The target was the tellurite resistance protein TehB from Rhodobacterales.

Target sequence: MRPAVPSTLQKYSESPLFDQDTVPDALLRDHNTKAGVWGLIVVSEGALTYLRDAHPAQIVTADAPAVIYPEEPHSVHPKGKVRFKVEFYRLPKEGEAE

Starting nanobody, numbered sequentially like the target: QVQLVETGGGLVQTGGSLRLSCKASGRGASNYVMGWFRQAPGKERDFVAKIGWNGGSTTYADSVKGRFTISRDNASNMVYLLMNNLKPEDTAVYYCAAAFPDPIDPEDVEEWDYWGQGTQVTVSS

A model of the two together, with the target as the first chain:
């Protein structure tokens, strides 16, 4: 698996499963995660296009997940029928048990 | 875009109950983390409650725990705040809010992407 979230981060949230009709507007427009927040776009069926400024368009499929980097503007665009979710990661906060 | 409209505010006596409603509309409205904030005159907008995407996880401000209950109905895209045992210090404009992704710090207003216009709750002594 080529792209990876750093192993020091922990998943703190996981989105619902989206399809081409239910993807939130936040993901269809240029959107940033907060500082320190990483995402992993996980496709289970079909494909989507992942766009970032100054990067070639990336096709995301079940075999090719994509990493969302902190504060980096991005958007996703379904390529027809698709099923996907986003996993969100950050460093554990002070006082959190691991 | 997501649009949020609050209803259900009004005047209520101390010890009374009130249920606020928030209708969310727009693409993927059911797929946002939802919450309530409130703002008393001359004060900052304060966190009240948060509910996760499918209603699984809830978080409350300490000042309302045990008295307020947040809930959601994704089939109707409604979010509710049931407020019991109301006190004069609960008097405020209440705002519905939506976020993606799930806020790391729900008390931080900048983590919330969409806001309603607010509904006034006034608790008389």
């Amino acid at each position: 698996m080529r792209p990876a979230v750093p192993s020091t981060l922990q998943k703190y949230s996981e989105s619902p499963l989206f399809d081409q009709d239910t993807v939130p507007d936040a993901l269809l427009r240029d959107h940033n995660t907060k500082a320190g927040v990483w995402g992993l776009i996980v496709v289970s069926e079909g494909a989507l296009t992942y766009l970032r400024d100054a990067h070639p368009a990336q096709i995301v499929t079940a075999d090719a997940p994509a990493v969302i980097y902190p504060e980096e503007p991005h958007s996703v665009h379904p390529k027809g029928k698709v099923r996907f979710k986003v996993e969100f990661y950050r460093l554990p906060k002070e006082g959190e048990a691991e | 875009q997501v649009q949020l409209v609050e209803t259900g505010g009004g005047l209520v006596q101390t010890g009374g109950s009130l249920r606020l409603s928030c209708k969310a509309s727009g693409r993927g409205a059911s797929n946002y983390v939802m919450g309530w904030f409130r703002q008393a005159p001359g004060k900052e907008r304060d966190f009240v409650a948060k509910i996760g995407w499918n209603g699984g996880s809830t978080t409350y401000a300490d000042s309302v725990k045990g008295r307020f209950t947040i809930s959601r109905d994704n089939a109707s895209n409604m979010v509710y705040l049931l407020m019991n045992n109301l006190k004069p210090e609960d008097t405020a404009v209440y705002y519905c809010a939506a976020a993606f992704p799930d806020p790391i710090d729900p008390e931080d207003v900048e983590e919330w992407d969409y806001w309603g216009q607010g509904t006034q709750v006034t608790v008389s002594s």

All structures and binding effects described here were computed, not measured in a laboratory.

The first step, P101Y/Y114N in the nanobody's CDR3, came out far behind in the prediction. Pro101 had rested against target Phe88, and Tyr114 had hydrogen-bonded to target Arg29. The variant could not be placed reliably, perhaps because tyrosine loosened a proline-stiffened loop or asparagine was too short to reach Arg29.

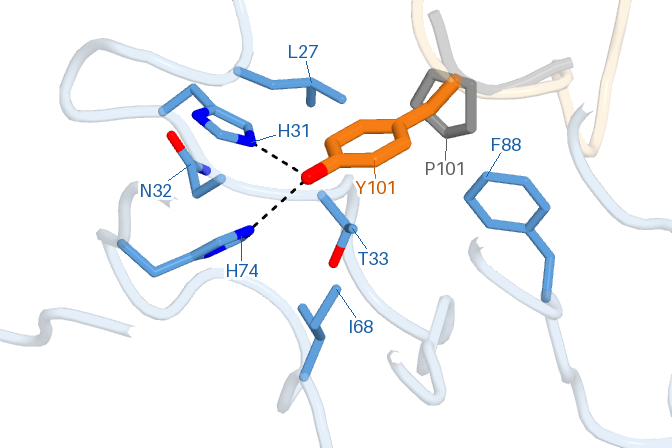
P101Y near target His31 and Phe88, with the old side chain gray, the new one orange and target residues blue. In every panel, a dashed line is a polar contact in that particular model; the text goes by what most predictions agree on, which may be fewer bonds.

With F100I/D113E, also in CDR3, computed binding went down. Phe100 had spread across target Ser15, Phe18, Pro24, Ala26, Leu27 and Phe88, while Asp113 had no stable partner. No dependable pose emerged; the smaller isoleucine may have left that largely hydrophobic patch underfilled.

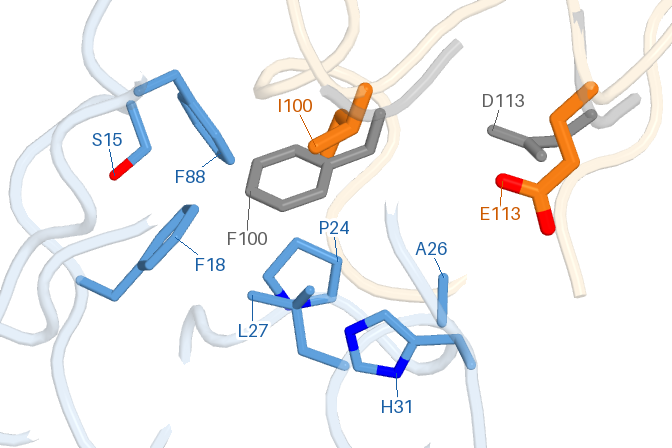
F100I/D113E with target Phe18, Pro24, Leu27 and Phe88.

F100I/D102S/D113E outperformed the starting design in silico and became the incumbent. The pose shifted: Ile100 settled against target Leu27 and His31, and Glu113 against Ala26. Asp102 had hydrogen-bonded to target Tyr12 and Ser13, whereas Ser102 lay against Phe88. The nanobody's Pro101 moved from Phe88 to target Pro16 and Phe18.

Only D102S separated this variant from the previous one, so it made the difference in this background. Removing the charge plausibly let position 102 approach a nonpolar surface.

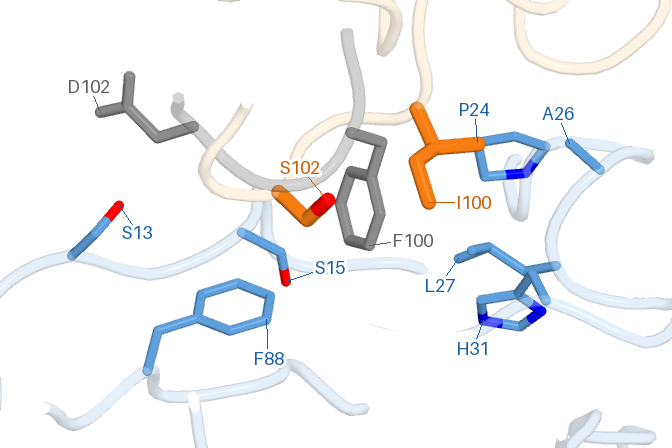
F100I/D102S with target Ser13, Leu27, His31 and Phe88.

Computed binding rose again with W53D/S102Y/E113G, and all three replacements were carried forward. Where serine had touched only Phe88, Tyr102 packed against target Leu27, His31, Asn32, Thr33 and Phe88 and hydrogen-bonded to His31 and His74. A ring tipped with a hydroxyl suits such a mix of greasy and polar neighbours.

In CDR2, Asp53 kept tryptophan's contact with target Pro16 but lost Ser15, and Gly113 gave up target Ala26. Tyrosine was the likeliest source of the gain, though it was not tested alone.

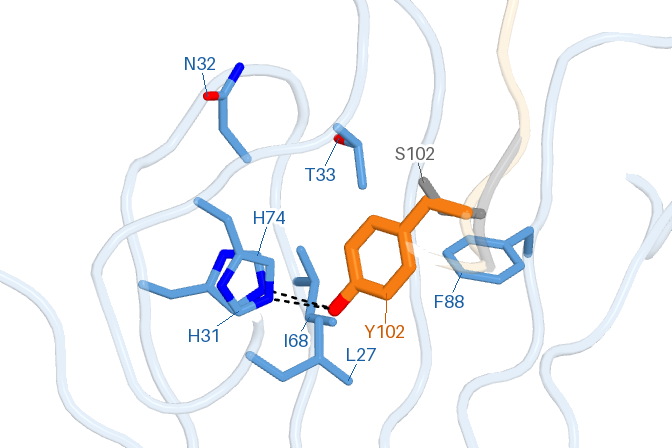
S102Y among target Leu27, His31, His74 and Phe88.

The CDR3 pair D105K/Y114W was inferior to the incumbent by the score. Asp105 had grazed target Lys34, while Lys105 found no lasting contact, possibly because like charges repel. Trp114 lay against target Ala26 just as tyrosine had, so the larger ring gained no new partner.

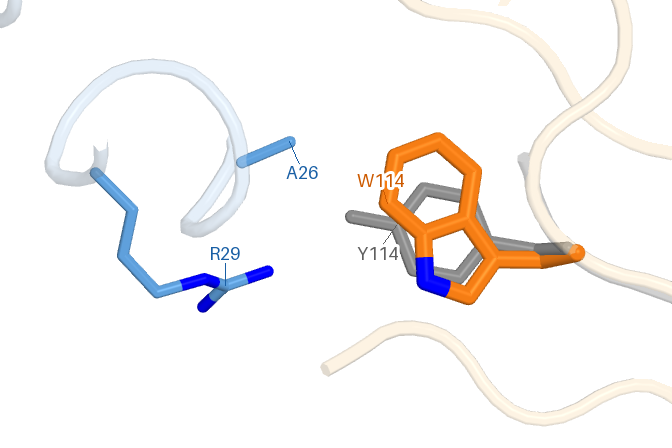
Y114W beside target Ala26 and Arg29.

I100F/Y102D underperformed badly in silico. Restoring these two starting residues removed Ile100's fit against target Leu27 and His31 along with Tyr102's packing and hydrogen bonds, and no clear binding mode remained. Residues that had served the original pose apparently did not suit the altered design.

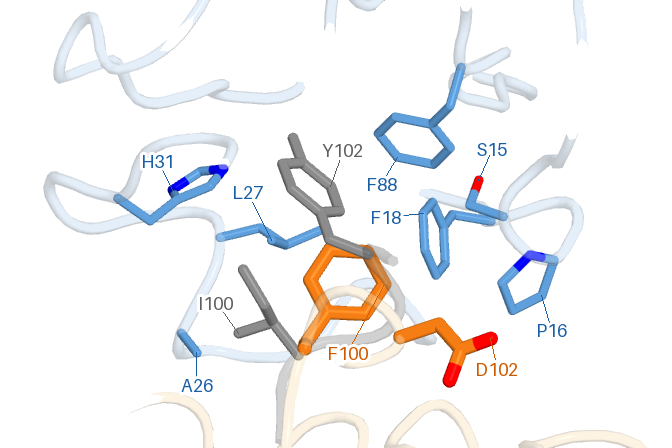
Y102D/I100F, overlaid on the incumbent's pose, with target Phe18, Leu27, His31 and Phe88.

I100N/Y102S was predicted to be very harmful. Both residues beside target Leu27 became small and polar, and the complex could not be modelled with confidence. Ser102 had been workable earlier alongside isoleucine, which hinted that losing the hydrophobic side chain at 100 added to the damage.

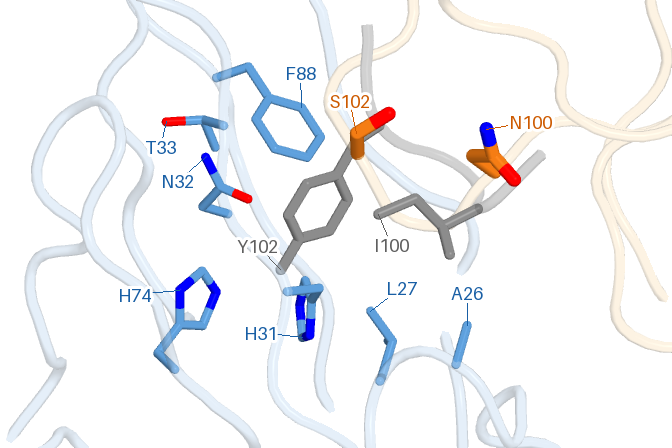
Y102S/I100N near target Leu27, His31 and His74.

Computed binding fell steeply with R27M/Y102R/D105E. In CDR1, Arg27 had formed a salt bridge with target Asp25 and hydrogen bonds to the backbone of Gln20 and Val23, which a methionine side chain cannot reproduce. Arg102 brought a flexible, charged chain in place of the ring, and Glu105 lengthened an acid near target Lys34. With the pose uncertain, the loss could not be apportioned.

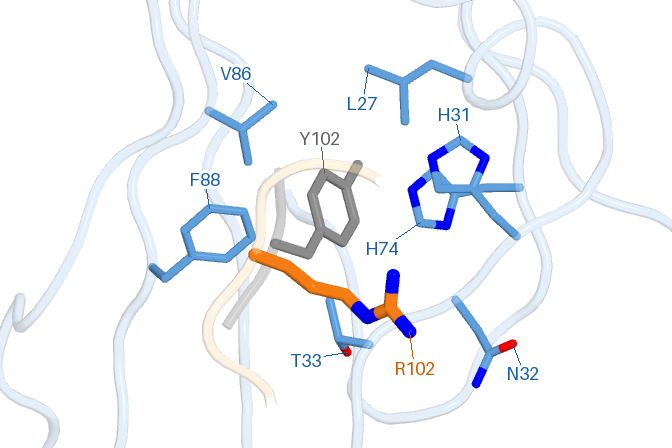
Y102R, superimposed on the incumbent's pose, with target His31, His74 and Phe88.

R27K/Y32F/P103A came out far behind in the prediction. Each replacement was modest, yet no trustworthy pose was found. Lysine kept Arg27's charge but not its forked hydrogen-bonding group. Phenylalanine lacked the hydroxyl that probably linked CDR1's Tyr32 to the backbone of target Ala26. Alanine offered less surface and rigidity than Pro103, which had packed against target Tyr12 and Phe88.

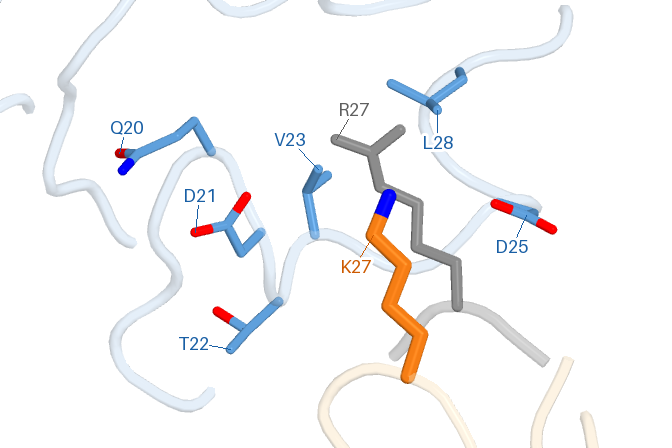
R27K with target Gln20, Val23 and Asp25.

Y32W/I100V/Y102N was markedly inferior by the score. It enlarged the ring lying on target Pro24 and Ala26, trimmed the side chain against Leu27, and left a short amide where tyrosine had spanned Phe88 and the histidines. The placement was unreliable, so crowding at one site and gaps at the others remained conjecture.

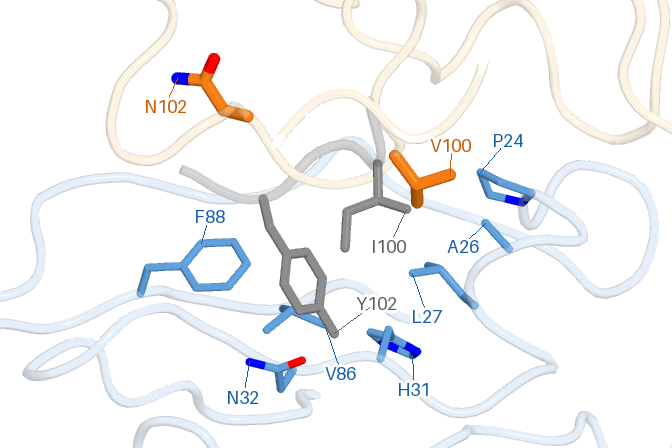
Y102N/I100V, laid onto the incumbent's pose, with target Leu27, His31 and Phe88.

N31G/P101D/Y102T sent computed binding sharply down. The nanobody's Asn31, in CDR1, and Pro101 had both covered target Pro16, Phe18 and Pro24, with Asn31 also hydrogen-bonding to the Thr22 backbone. Glycine and a charged aspartate seemed poor partners for that nonpolar patch, and threonine lacked Tyr102's reach. The variant had no convincing pose.

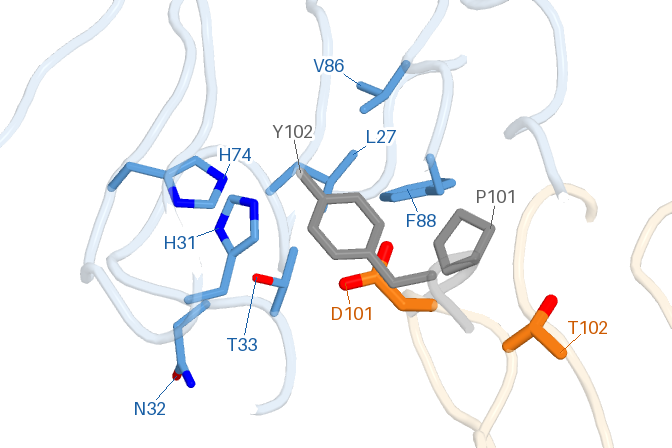
Y102T/P101D, set on the incumbent's pose, with target Leu27, His31 and Phe88.

G28T/P101S was predicted to do considerable harm. Even with Tyr102 intact, the pose became uncertain. CDR1's Gly28 had skimmed the target loop from Asp21 to Pro24, where a branched side chain might not fit, and serine lacked the ring that Pro101 had pressed against target Phe18.

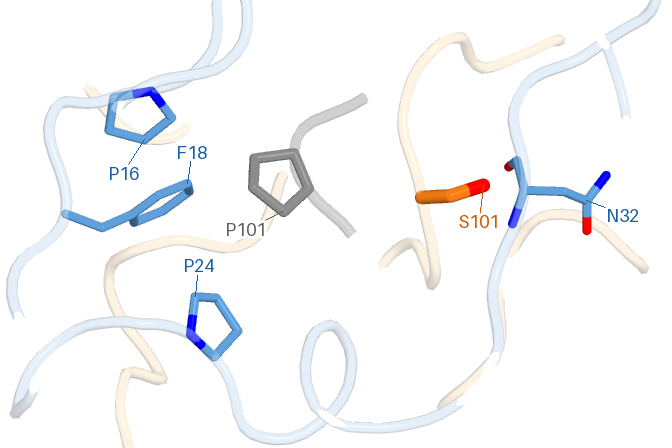
P101S, overlaid on the incumbent's pose, with target Pro16, Phe18 and Pro24.

R27Q/D53W was superior by the score and became the incumbent. Gln27 gave up arginine's salt bridge to target Asp25 and its bond to Gln20. It kept the hydrogen bond to the Val23 backbone, packed against Asp21 and Asp25, and made a backbone-to-backbone bond with Asp25. A positive charge was evidently dispensable here.

Trp53 regained target Ser15 alongside Pro16, consistent with a broad ring covering this loop better than aspartate. Elsewhere, the nanobody's Asp105 formed a salt bridge with target Lys34. Neither replacement could be credited separately.

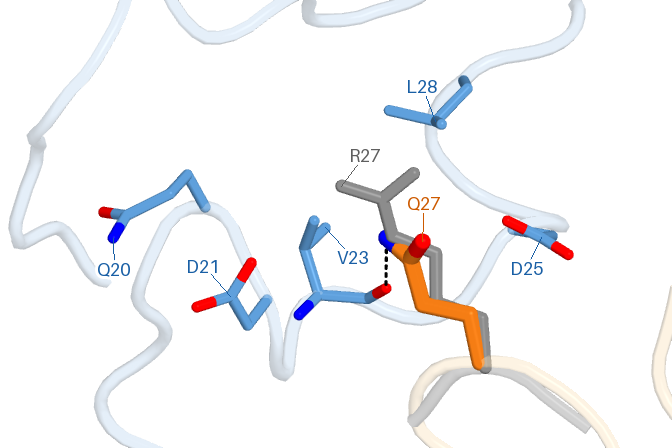
R27Q with target Asp21, Val23 and Asp25.

I100F/I104P greatly underperformed in silico, leaving no dependable pose. Phenylalanine may have been too bulky for Ile100's place against target Leu27 and His31 in the shifted arrangement. Ile104 had only brushed target Lys34, but a proline directly after Pro103 could have distorted CDR3.

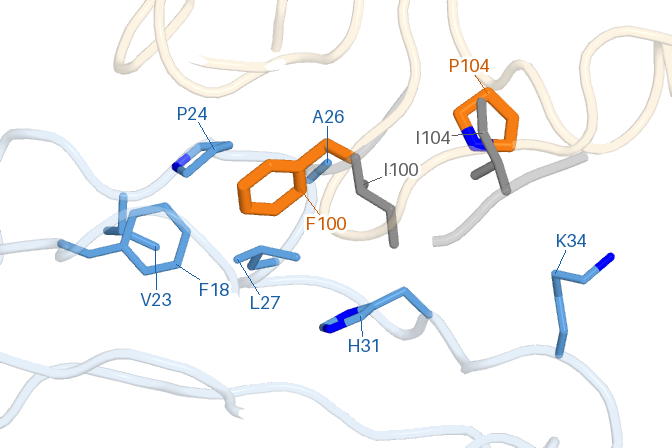
I100F/I104P, superimposed on the incumbent's pose, with target Leu27, His31 and Lys34.

Computed binding dropped heavily with P101W/E111T. Tryptophan replaced the compact proline on target Pro16, Phe18 and Pro24, while threonine removed a CDR3 acid that had lain against target Lys34. The variant could not be positioned confidently. Every variant lacking Pro101 had now fared this way, suggesting that its shape mattered, although it was never changed alone.

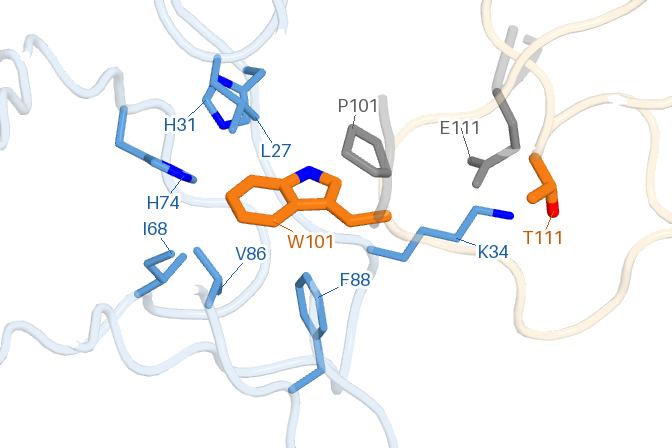
P101W/E111T with target His31, Lys34 and Phe88.

Q27R/W53V/I100K came out well behind in the prediction. Arg27 had been compatible with earlier poses, so suspicion fell on the other replacements. Valine shrank the surface facing target Ser15 and Pro16, and lysine put a charge beside hydrophobic Leu27. No reliable pose was available to distinguish them.

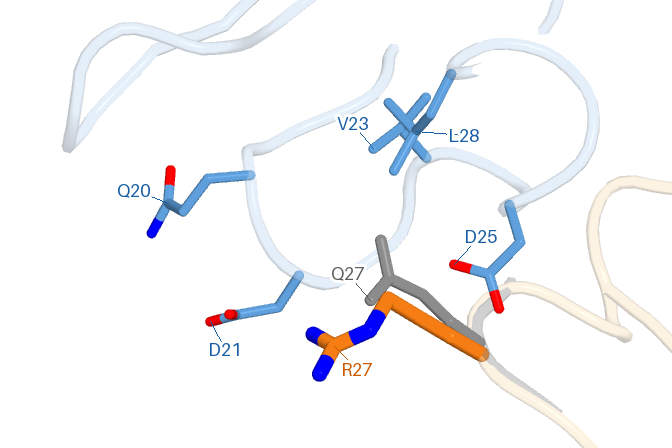
Q27R, laid onto the incumbent's pose, with target Asp21, Val23 and Asp25.

G28I/Y102E/P103L was far inferior by the score, and its placement was unresolved. Isoleucine added bulk close to the target's Asp21–Pro24 loop, glutamate exchanged Tyr102's ring for a charge near Phe88, and leucine removed the constraint of Pro103 beside target Tyr12. Any of these could have unsettled the interface.

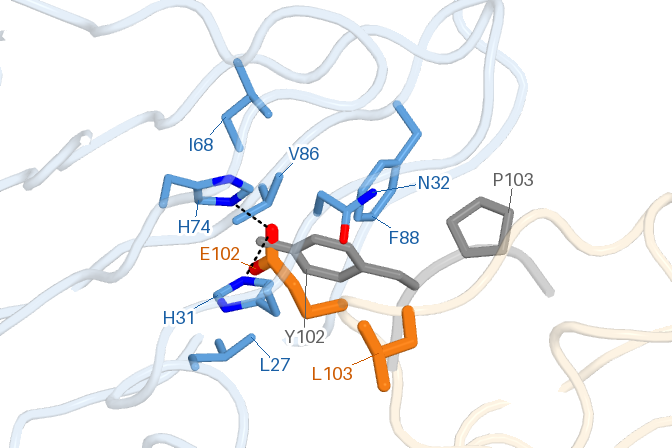
Y102E/P103L with target Leu27, His31, His74 and Phe88.

The best design overall was the incumbent produced by R27Q/D53W. It differed from the start by R27Q/F100I/S102Y/E113G's net changes, namely R27Q/F100I/D102Y/D113G, with Trp53 restored. It came out far ahead of the start in the prediction and had a confidently modelled interface.

Final sequence: QVQLVETGGGLVQTGGSLRLSCKASGQGASNYVMGWFRQAPGKERDFVAKIGWNGGSTTYADSVKGRFTISRDNASNMVYLLMNNLKPEDTAVYYCAAAIPYPIDPEDVEEWGYWGQGTQVTVSS

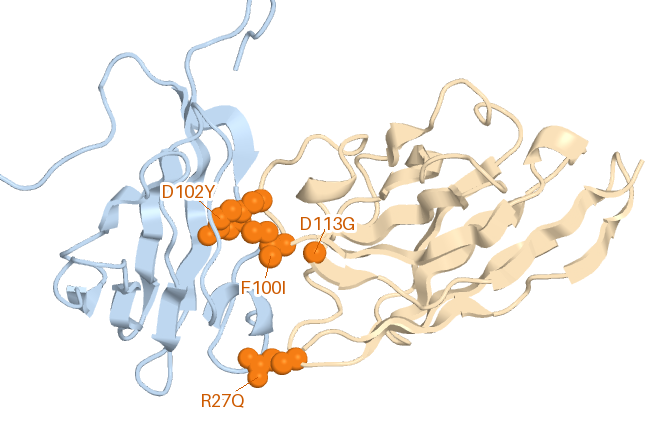
The final complex, with the target pale blue, the nanobody pale orange and side chains that differ from the start as orange spheres.

Against this target, the predictions favored a CDR3 core of branched, hydrophobic Ile100 against target Leu27 and His31, and Tyr102 packing on target Phe88 while hydrogen-bonding to His31 and His74. Prolines at nanobody positions 101 and 103 covered the target's Pro16–Phe18–Pro24 patch and its Tyr12–Phe88 pair, respectively.

Around that core, they favored polar Gln27, Asn31 and Tyr32 in CDR1 for bonding to the target backbone, with a small Gly28 among them. Trp53 suited target Ser15 and Pro16, acids at 105 and 111 suited target Lys34, and Tyr114 reached target Ala26 and Arg29.

Because replacements came in groups, the cautions are inferences. The predictions disfavored variants with charge or small polar residues at 100, anything tried in place of Tyr102, loss of either proline, bulk at 28, or a positive charge facing target Lys34.